A binder at this site has to cover hydrophobic patches, satisfy exposed backbone along the target's strands and accommodate several charged side chains, all at once. The target was the MaoC-like domain of the enoyl-CoA hydratase ChsH3 from Mycobacterium tuberculosis. All structures and binding effects here were computed, and none was tested experimentally.

Target sequence: APERAPDLQVAMPILPQQALLYRLCGDRNPLHSDPEFAAAAGFPRPILHGLCTYGMTCKAIVDALLDSDATAVAGYGARFAGVAYPGETLTVNVWKDGRRLVASVVAPT

Starting 84-residue minibinder: SRERYLRRARRIIGRMRRVAREPDPAQRAVEFVYLVERLLAVLAHLPEDEARAIFADVAREFADLFALARNHAENPRNTYFERR

Co-folded model of the target and the binder:
Amino acid sequence: APERAPDLQVAMPILPQQALLYRLCGDRNPLHSDPEFAAAAGFPRPILHGLCTYGMTCKAIVDALLDSDATAVAGYGARFAGVAYPGETLTVNVWKDGRRLVASVVAPT
Amino acid sequence: SRERYLRRARRIIGRMRRVAREPDPAQRAVEFVYLVERLLAVLAHLPEDEARAIFADVAREFADLFALARNHAENPRNTYFERR
């Protein structure tokens, strides 16, 4: 992430039920739904799907900066180093770099 | 009201059908994941059993788009956004 302060910060709340609903897309990995499986993997509770975080970050940026017009996106890639939990509110930090936007997504803890 | 949220969900699903015809697979993936998240925000206002039924139907109808989006998201270089 850039060392300067972000140009914009966007709140990204995750619904408490989000992973249980999202798994209906076909990714039924128990890491996202089963507390015992999550605990065995070292997480205090089930984690959100990476694809879901990817989509939520897209929506946050499109709604905040592109007038809710996803056709204005010419490209989008993301890598998320940490995990997200249903019920958290994440912060999307955005830096403007010409036509490109650089983003980081951080948890409150 | 419930009826307003159901109408919004139907409109978003209609937009997903149009996105399915977008010829550029990268653009198709990005527009689709955006619409999935718009849909989820609307479904949060409906009873849980209805929200699940609607999303399950969407997952079945757009299974190819979810697969495309998954593949697109798994091939990132760095976190970036570009606008037109």

The binder's second and third helices lay against the target's helices, while its C-terminal strand paired with target backbone around Gly77 and Leu101.

For the Y80R variant, predicted binding deteriorated. In the binder's strand, Tyr80 had paired with target Gly77 and rested against target Arg100. Arginine paired with target Phe80 and Ala81 instead, in a shifted pose, possibly because a positive charge was unwelcome beside that target arginine.

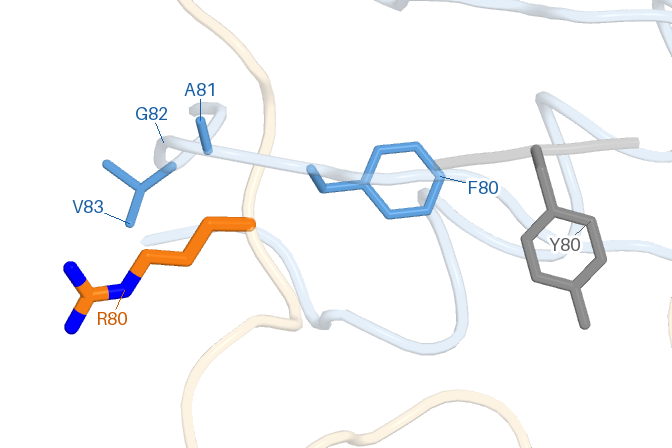
Y80R near target Phe80, Ala81 and Gly82, with the old binder overlaid on the new pose (old side chain gray, new orange, target blue). Each close-up shows one of several predicted models, with close polar atoms joined by dashes; a bond that most other predictions lack is treated as absent in the text.

With E37M, predicted affinity decreased relative to the starting design. Glu37, on the binder's second helix, had hydrogen-bonded to target Gln18. Methionine traded that bond for contact with target Tyr22 and Cys52, apparently a poor exchange in this background.

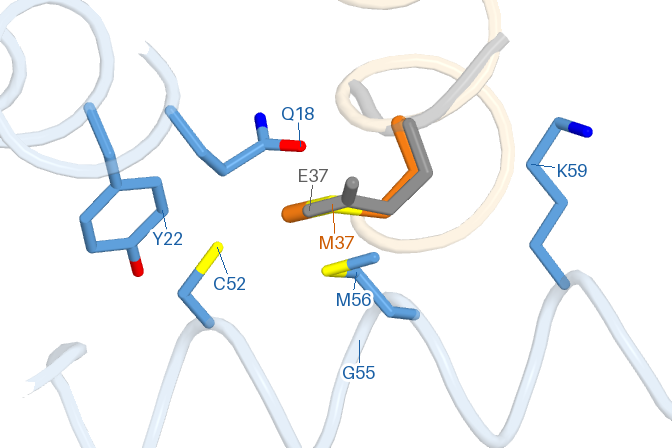
E37M among target Gln18, Tyr22, Cys52 and Lys59.

When Y34D/A44V/A69I/A73I was modeled, the complex was greatly destabilized and the pose moved. Binder Tyr34 had covered target Lys59, Val62 and Ala70 while hydrogen-bonding to Asp63 and the Ser68 backbone; aspartate merely grazed target Arg79. Losing the ring probably hurt, though the three enlarged helical side chains may have contributed.

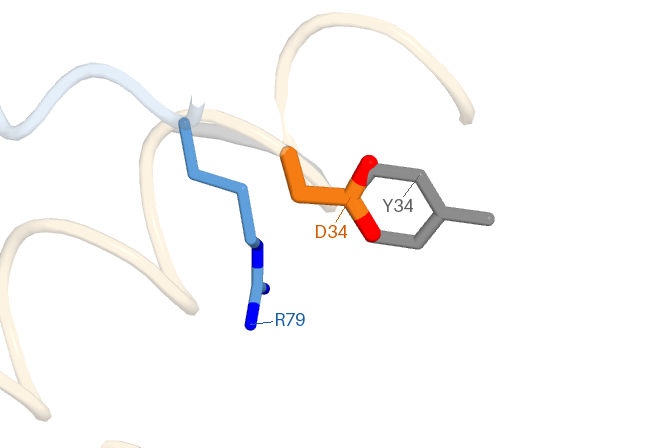
Y34D near target Arg79, with the old binder overlaid on the new pose.

For the Y80H variant, modeled binding probably deteriorated. Histidine touched target Arg100 and Val102 but lacked tyrosine's backbone bond to Gly77, suggesting looser strand pairing.

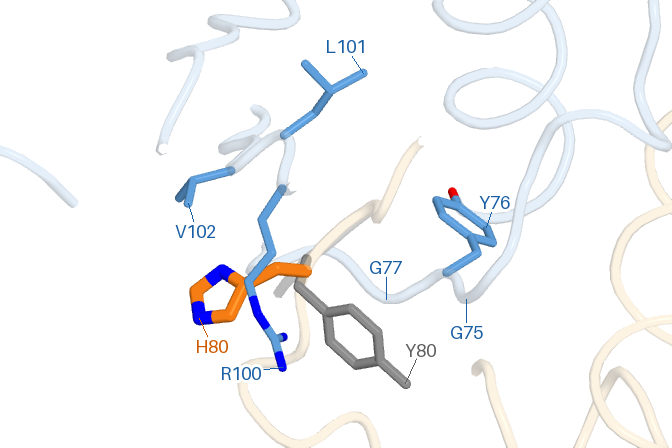
Y80H beside target Gly77, Arg100 and Val102.

With Q27N/E37L/F66V/E82S, predicted affinity fell far below the starting design's. Binder Gln27 and Glu82 had bonded to target backbone, Glu37 to target Gln18, and Phe66 had touched target Cys25. No reliable pose emerged, so new contacts could not explain the loss.

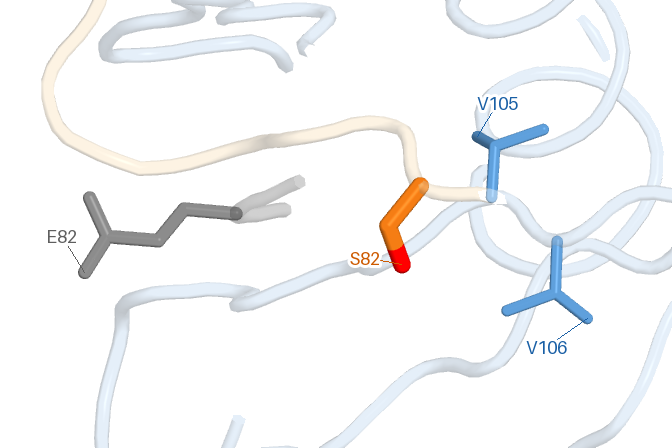
E82S near target Val105 and Val106, with the old binder overlaid on the new pose.

When E37M/P76G/F81L was modeled, the complex was stabilized, making this the best design so far. Binder Leu81 stayed in the hydrophobic pocket formed by target Ile61, Val73, Tyr76 and Leu101, and binder Thr79 gained a backbone bond to target Ala103. Glycine may have let the loop settle differently. Since E37M alone had been unfavorable, the benefit presumably depended on one or both of its partners.

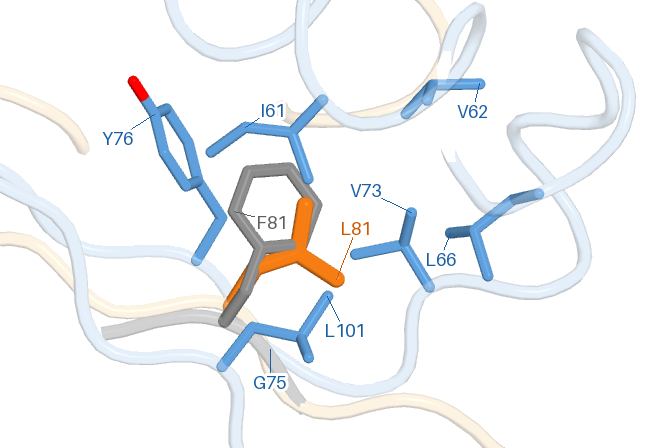
F81L among target Ile61, Val73, Tyr76 and Leu101.

For the M37E/Y80H/L81F variant, predicted binding deteriorated. The two reversions restored the bond to target Gln18 and broader pocket contact, but the new bond to target Ala103 vanished. Histidine, already suspect at binder position 80, may have shared the blame, although here it kept its backbone pairing.

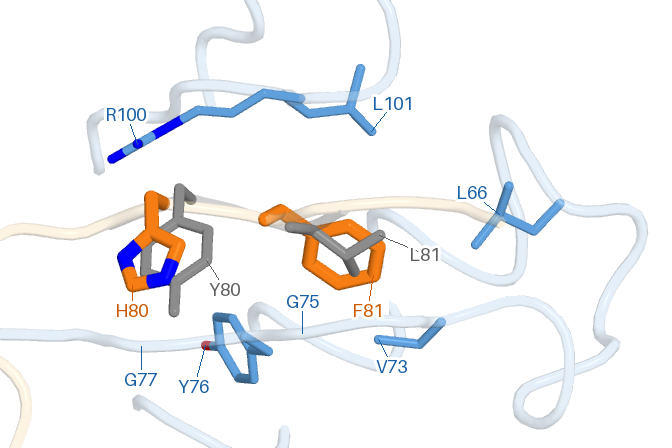
L81F/Y80H near target Tyr76, Gly77, Arg100 and Leu101.

With V30I, predicted affinity roughly matched the best design so far, and valine stayed. The larger side chain on the second helix added target Gly75 to its contacts with Val73 and Tyr76, but binder Phe55 lost some packing elsewhere.

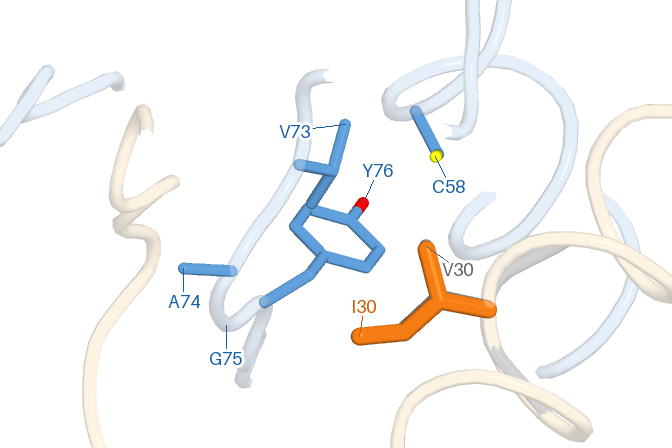
V30I against target Val73, Gly75 and Tyr76.

When A59W/L81Y/R84M was modeled, the complex was strongly destabilized. Binder Trp59 still touched target Cys25, but the pose shifted: Tyr81 left the pocket, and Met84 lacked arginine's bonds to the backbone of target Thr71 and Ala72. Phenylalanine had fitted that pocket, so tyrosine's hydroxyl was a plausible culprit.

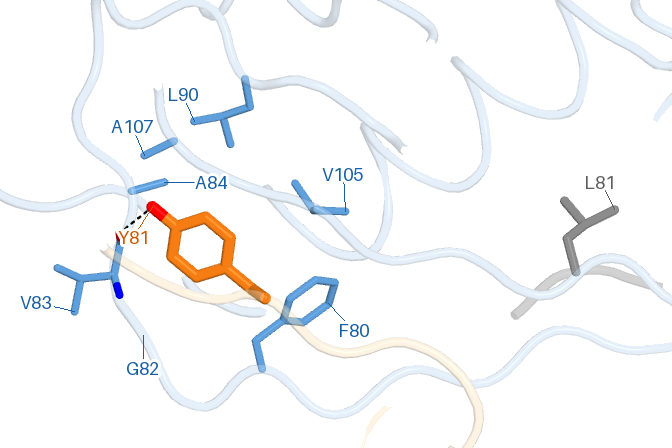
L81Y near target Phe80, Val83 and Val105, with the old binder overlaid on the new pose.

For the A41D/E74A/Y80E/E82L variant, predicted binding improved, and all four substitutions were carried forward. Binder Asp41 formed a salt bridge with target Lys59, where alanine had made no steady contact. Glu80 replaced tyrosine's packing with a salt bridge to target Arg100, and Leu82 added contact with target Arg99 and Arg100, both keeping their backbone pairing. Binder position 74 stayed off the interface. Matching the target's positive charges and covering its arginine stems could both have helped.

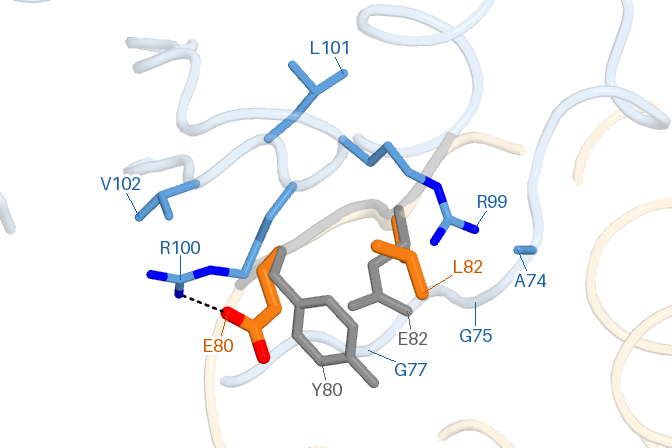
E82L/Y80E beside target Gly75, Gly77, Arg99 and Arg100.

With A69V, predicted affinity increased slightly, and the substitution was kept. Alanine on the third helix had made no lasting contact, while valine just brushed target Tyr54, too little for a firm explanation.

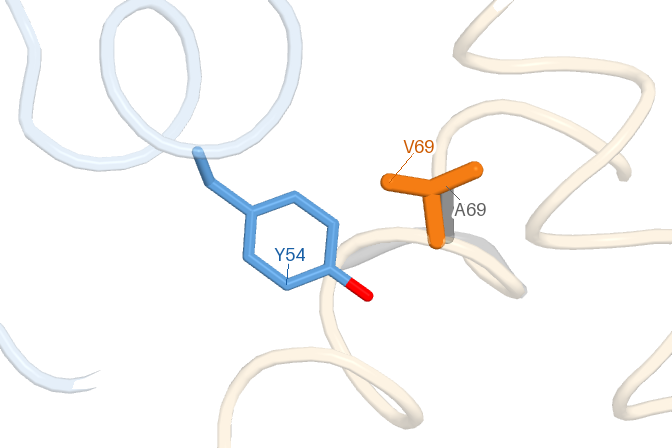
A69V near target Tyr54.

When V33L/L40I/R52I/L82E was modeled, the complex was destabilized. Binder Glu82 gained a salt bridge to target Arg99 but gave up leucine's packing against both arginines. On the helices, position 33 exchanged target Tyr54 for Gly55, while the isoleucines retained contact with target Leu21 and Leu24. The added charge pair evidently did not offset the other changes.

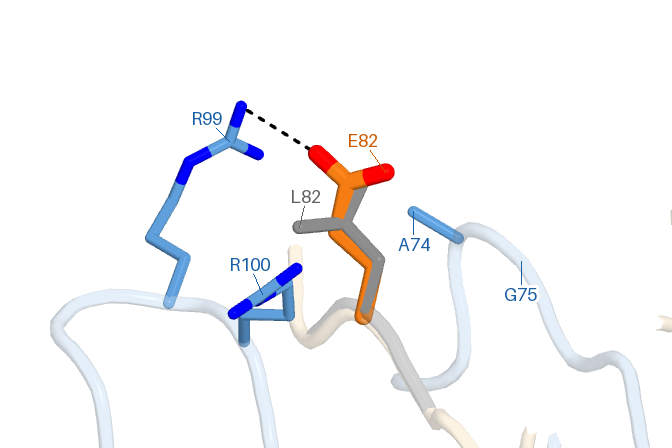
L82E beside target Ala74, Arg99 and Arg100.

For the E31Q variant, predicted binding was essentially unchanged, so glutamate remained. Both side chains lay against target Ala70 and Thr71, suggesting that charge mattered little at this spot on the second helix.

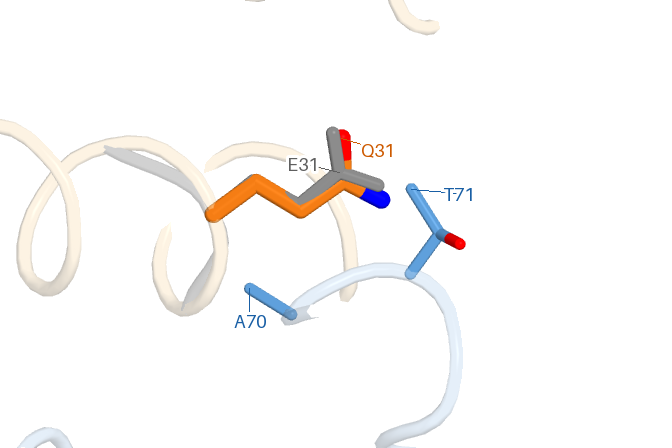
E31Q against target Ala70 and Thr71.

With V33D/A59K/R84D, predicted affinity dropped far below the best design so far. Binder Asp33 scarcely reached target Tyr54, which valine had contacted, and Lys59 brought a charge against target Cys25. Terminal Asp84 kept only its backbone bond to target Ala72. Unpaired charges at nonpolar contacts and a looser tail were both likely costs.

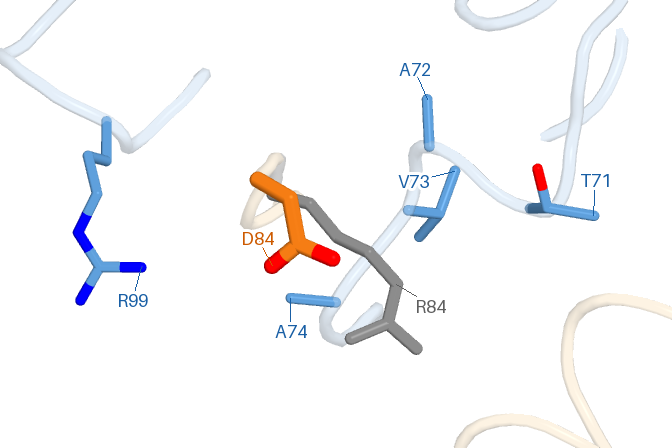
R84D near target Thr71, Ala72 and Ala74.

When R70L/G76Q/T79Y was modeled, the complex was greatly destabilized. Binder Leu70 preserved contact with target Leu51. In the loop, Gln76 and Tyr79 made more contacts, with tyrosine reaching target Thr57 and Val105, but both positions lost their hydrogen bonds to target Arg79. The added bulk may have distorted the loop.

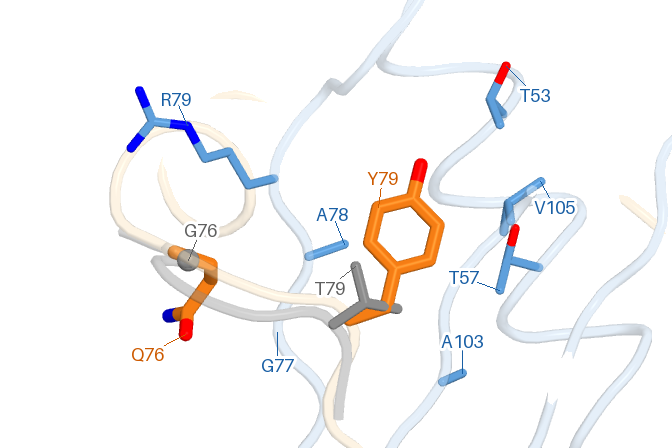
T79Y/G76Q near target Thr57, Arg79 and Ala103.

For the Q27M/R70V/L81S/R84M variant, predicted binding deteriorated sharply. Binder Met27 could not reproduce glutamine's hydrogen bonds to the backbone of target Ala70 and Val73. Ser81 abandoned the pocket and paired with target Gly77, while Met84 moved to target Arg99, suggesting that the strand had slipped out of register. Binder Val70 still touched target Leu51.

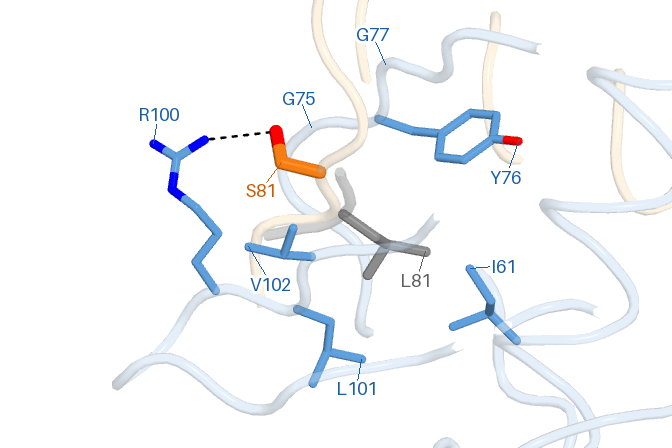
L81S near target Gly77, Arg100 and Leu101.

With Y34L/T79H/L81D, predicted affinity decreased steeply. Binder Leu34 lacked tyrosine's hydrogen bonds, and His79 lost threonine's bond to target Arg79. Asp81 formed a salt bridge with target Arg100 but surrendered most pocket contacts, as might be expected of a charge that is costly to bury.

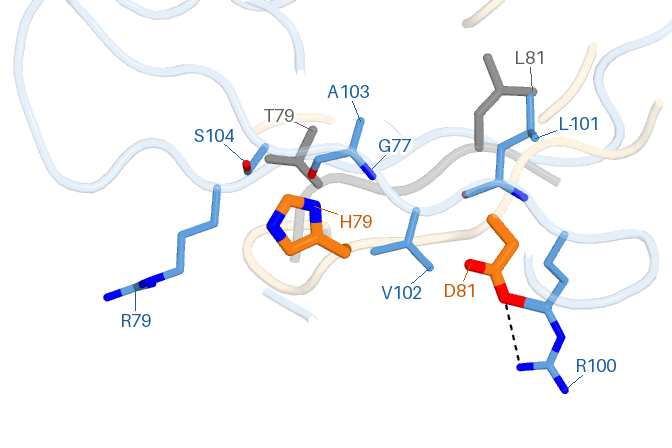
L81D/T79H near target Arg79, Arg100 and Ala103.

When R52A/E80R/L82E was modeled, the complex was destabilized. Binder Arg80 kept its backbone pairing but put a like charge beside target Arg100 in place of the salt bridge, consistent with the repulsion suspected for Y80R. Glu82 also lost leucine's contact with the target arginines, and Ala52 hardly reached target Leu24, so the causes could not be separated.

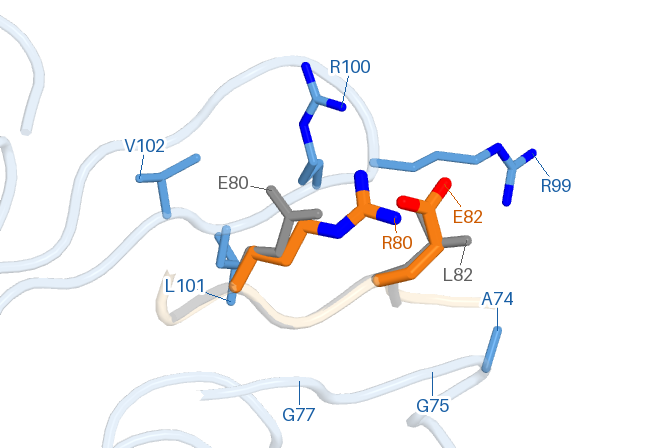
L82E/E80R beside target Gly77, Arg99 and Arg100.

The best design overall carried E37M/A41D/A69V/E74A/P76G/Y80E/F81L/E82L. Its interface was confidently modeled, and its predicted binding was far better than the starting design's.

Final sequence: SRERYLRRARRIIGRMRRVAREPDPAQRAVEFVYLVMRLLDVLAHLPEDEARAIFADVAREFADLFALVRNHAANGRNTELLRR

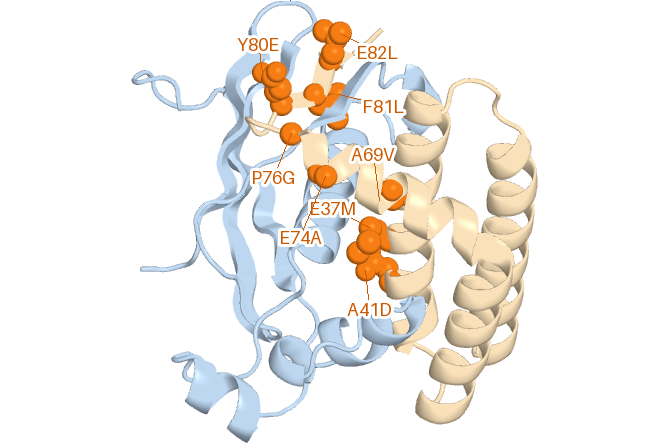
The final complex, with the target pale blue, the binder pale orange and the substituted side chains as orange spheres.

For this target, the predictions favored a binder strand held in register, with leucine at 81 in the hydrophobic pocket, glutamate at 80 facing target Arg100, leucine at 82 against the target arginines and arginine at 84 securing the tail. The preceding loop did best with compact Gly76 and Thr79. On the binder's helices, the favored set included Gln27 and Tyr34 for hydrogen bonding, Asp41 opposite target Lys59, and small nonpolar residues at 33 and 59, with Met37 favored only alongside the loop and pocket substitutions. Most of these preferences were inferred from combined changes. The predictions argued against a positive charge at 80, a polar group at 81, bulky loop residues and unpaired charges on the nonpolar helical contacts.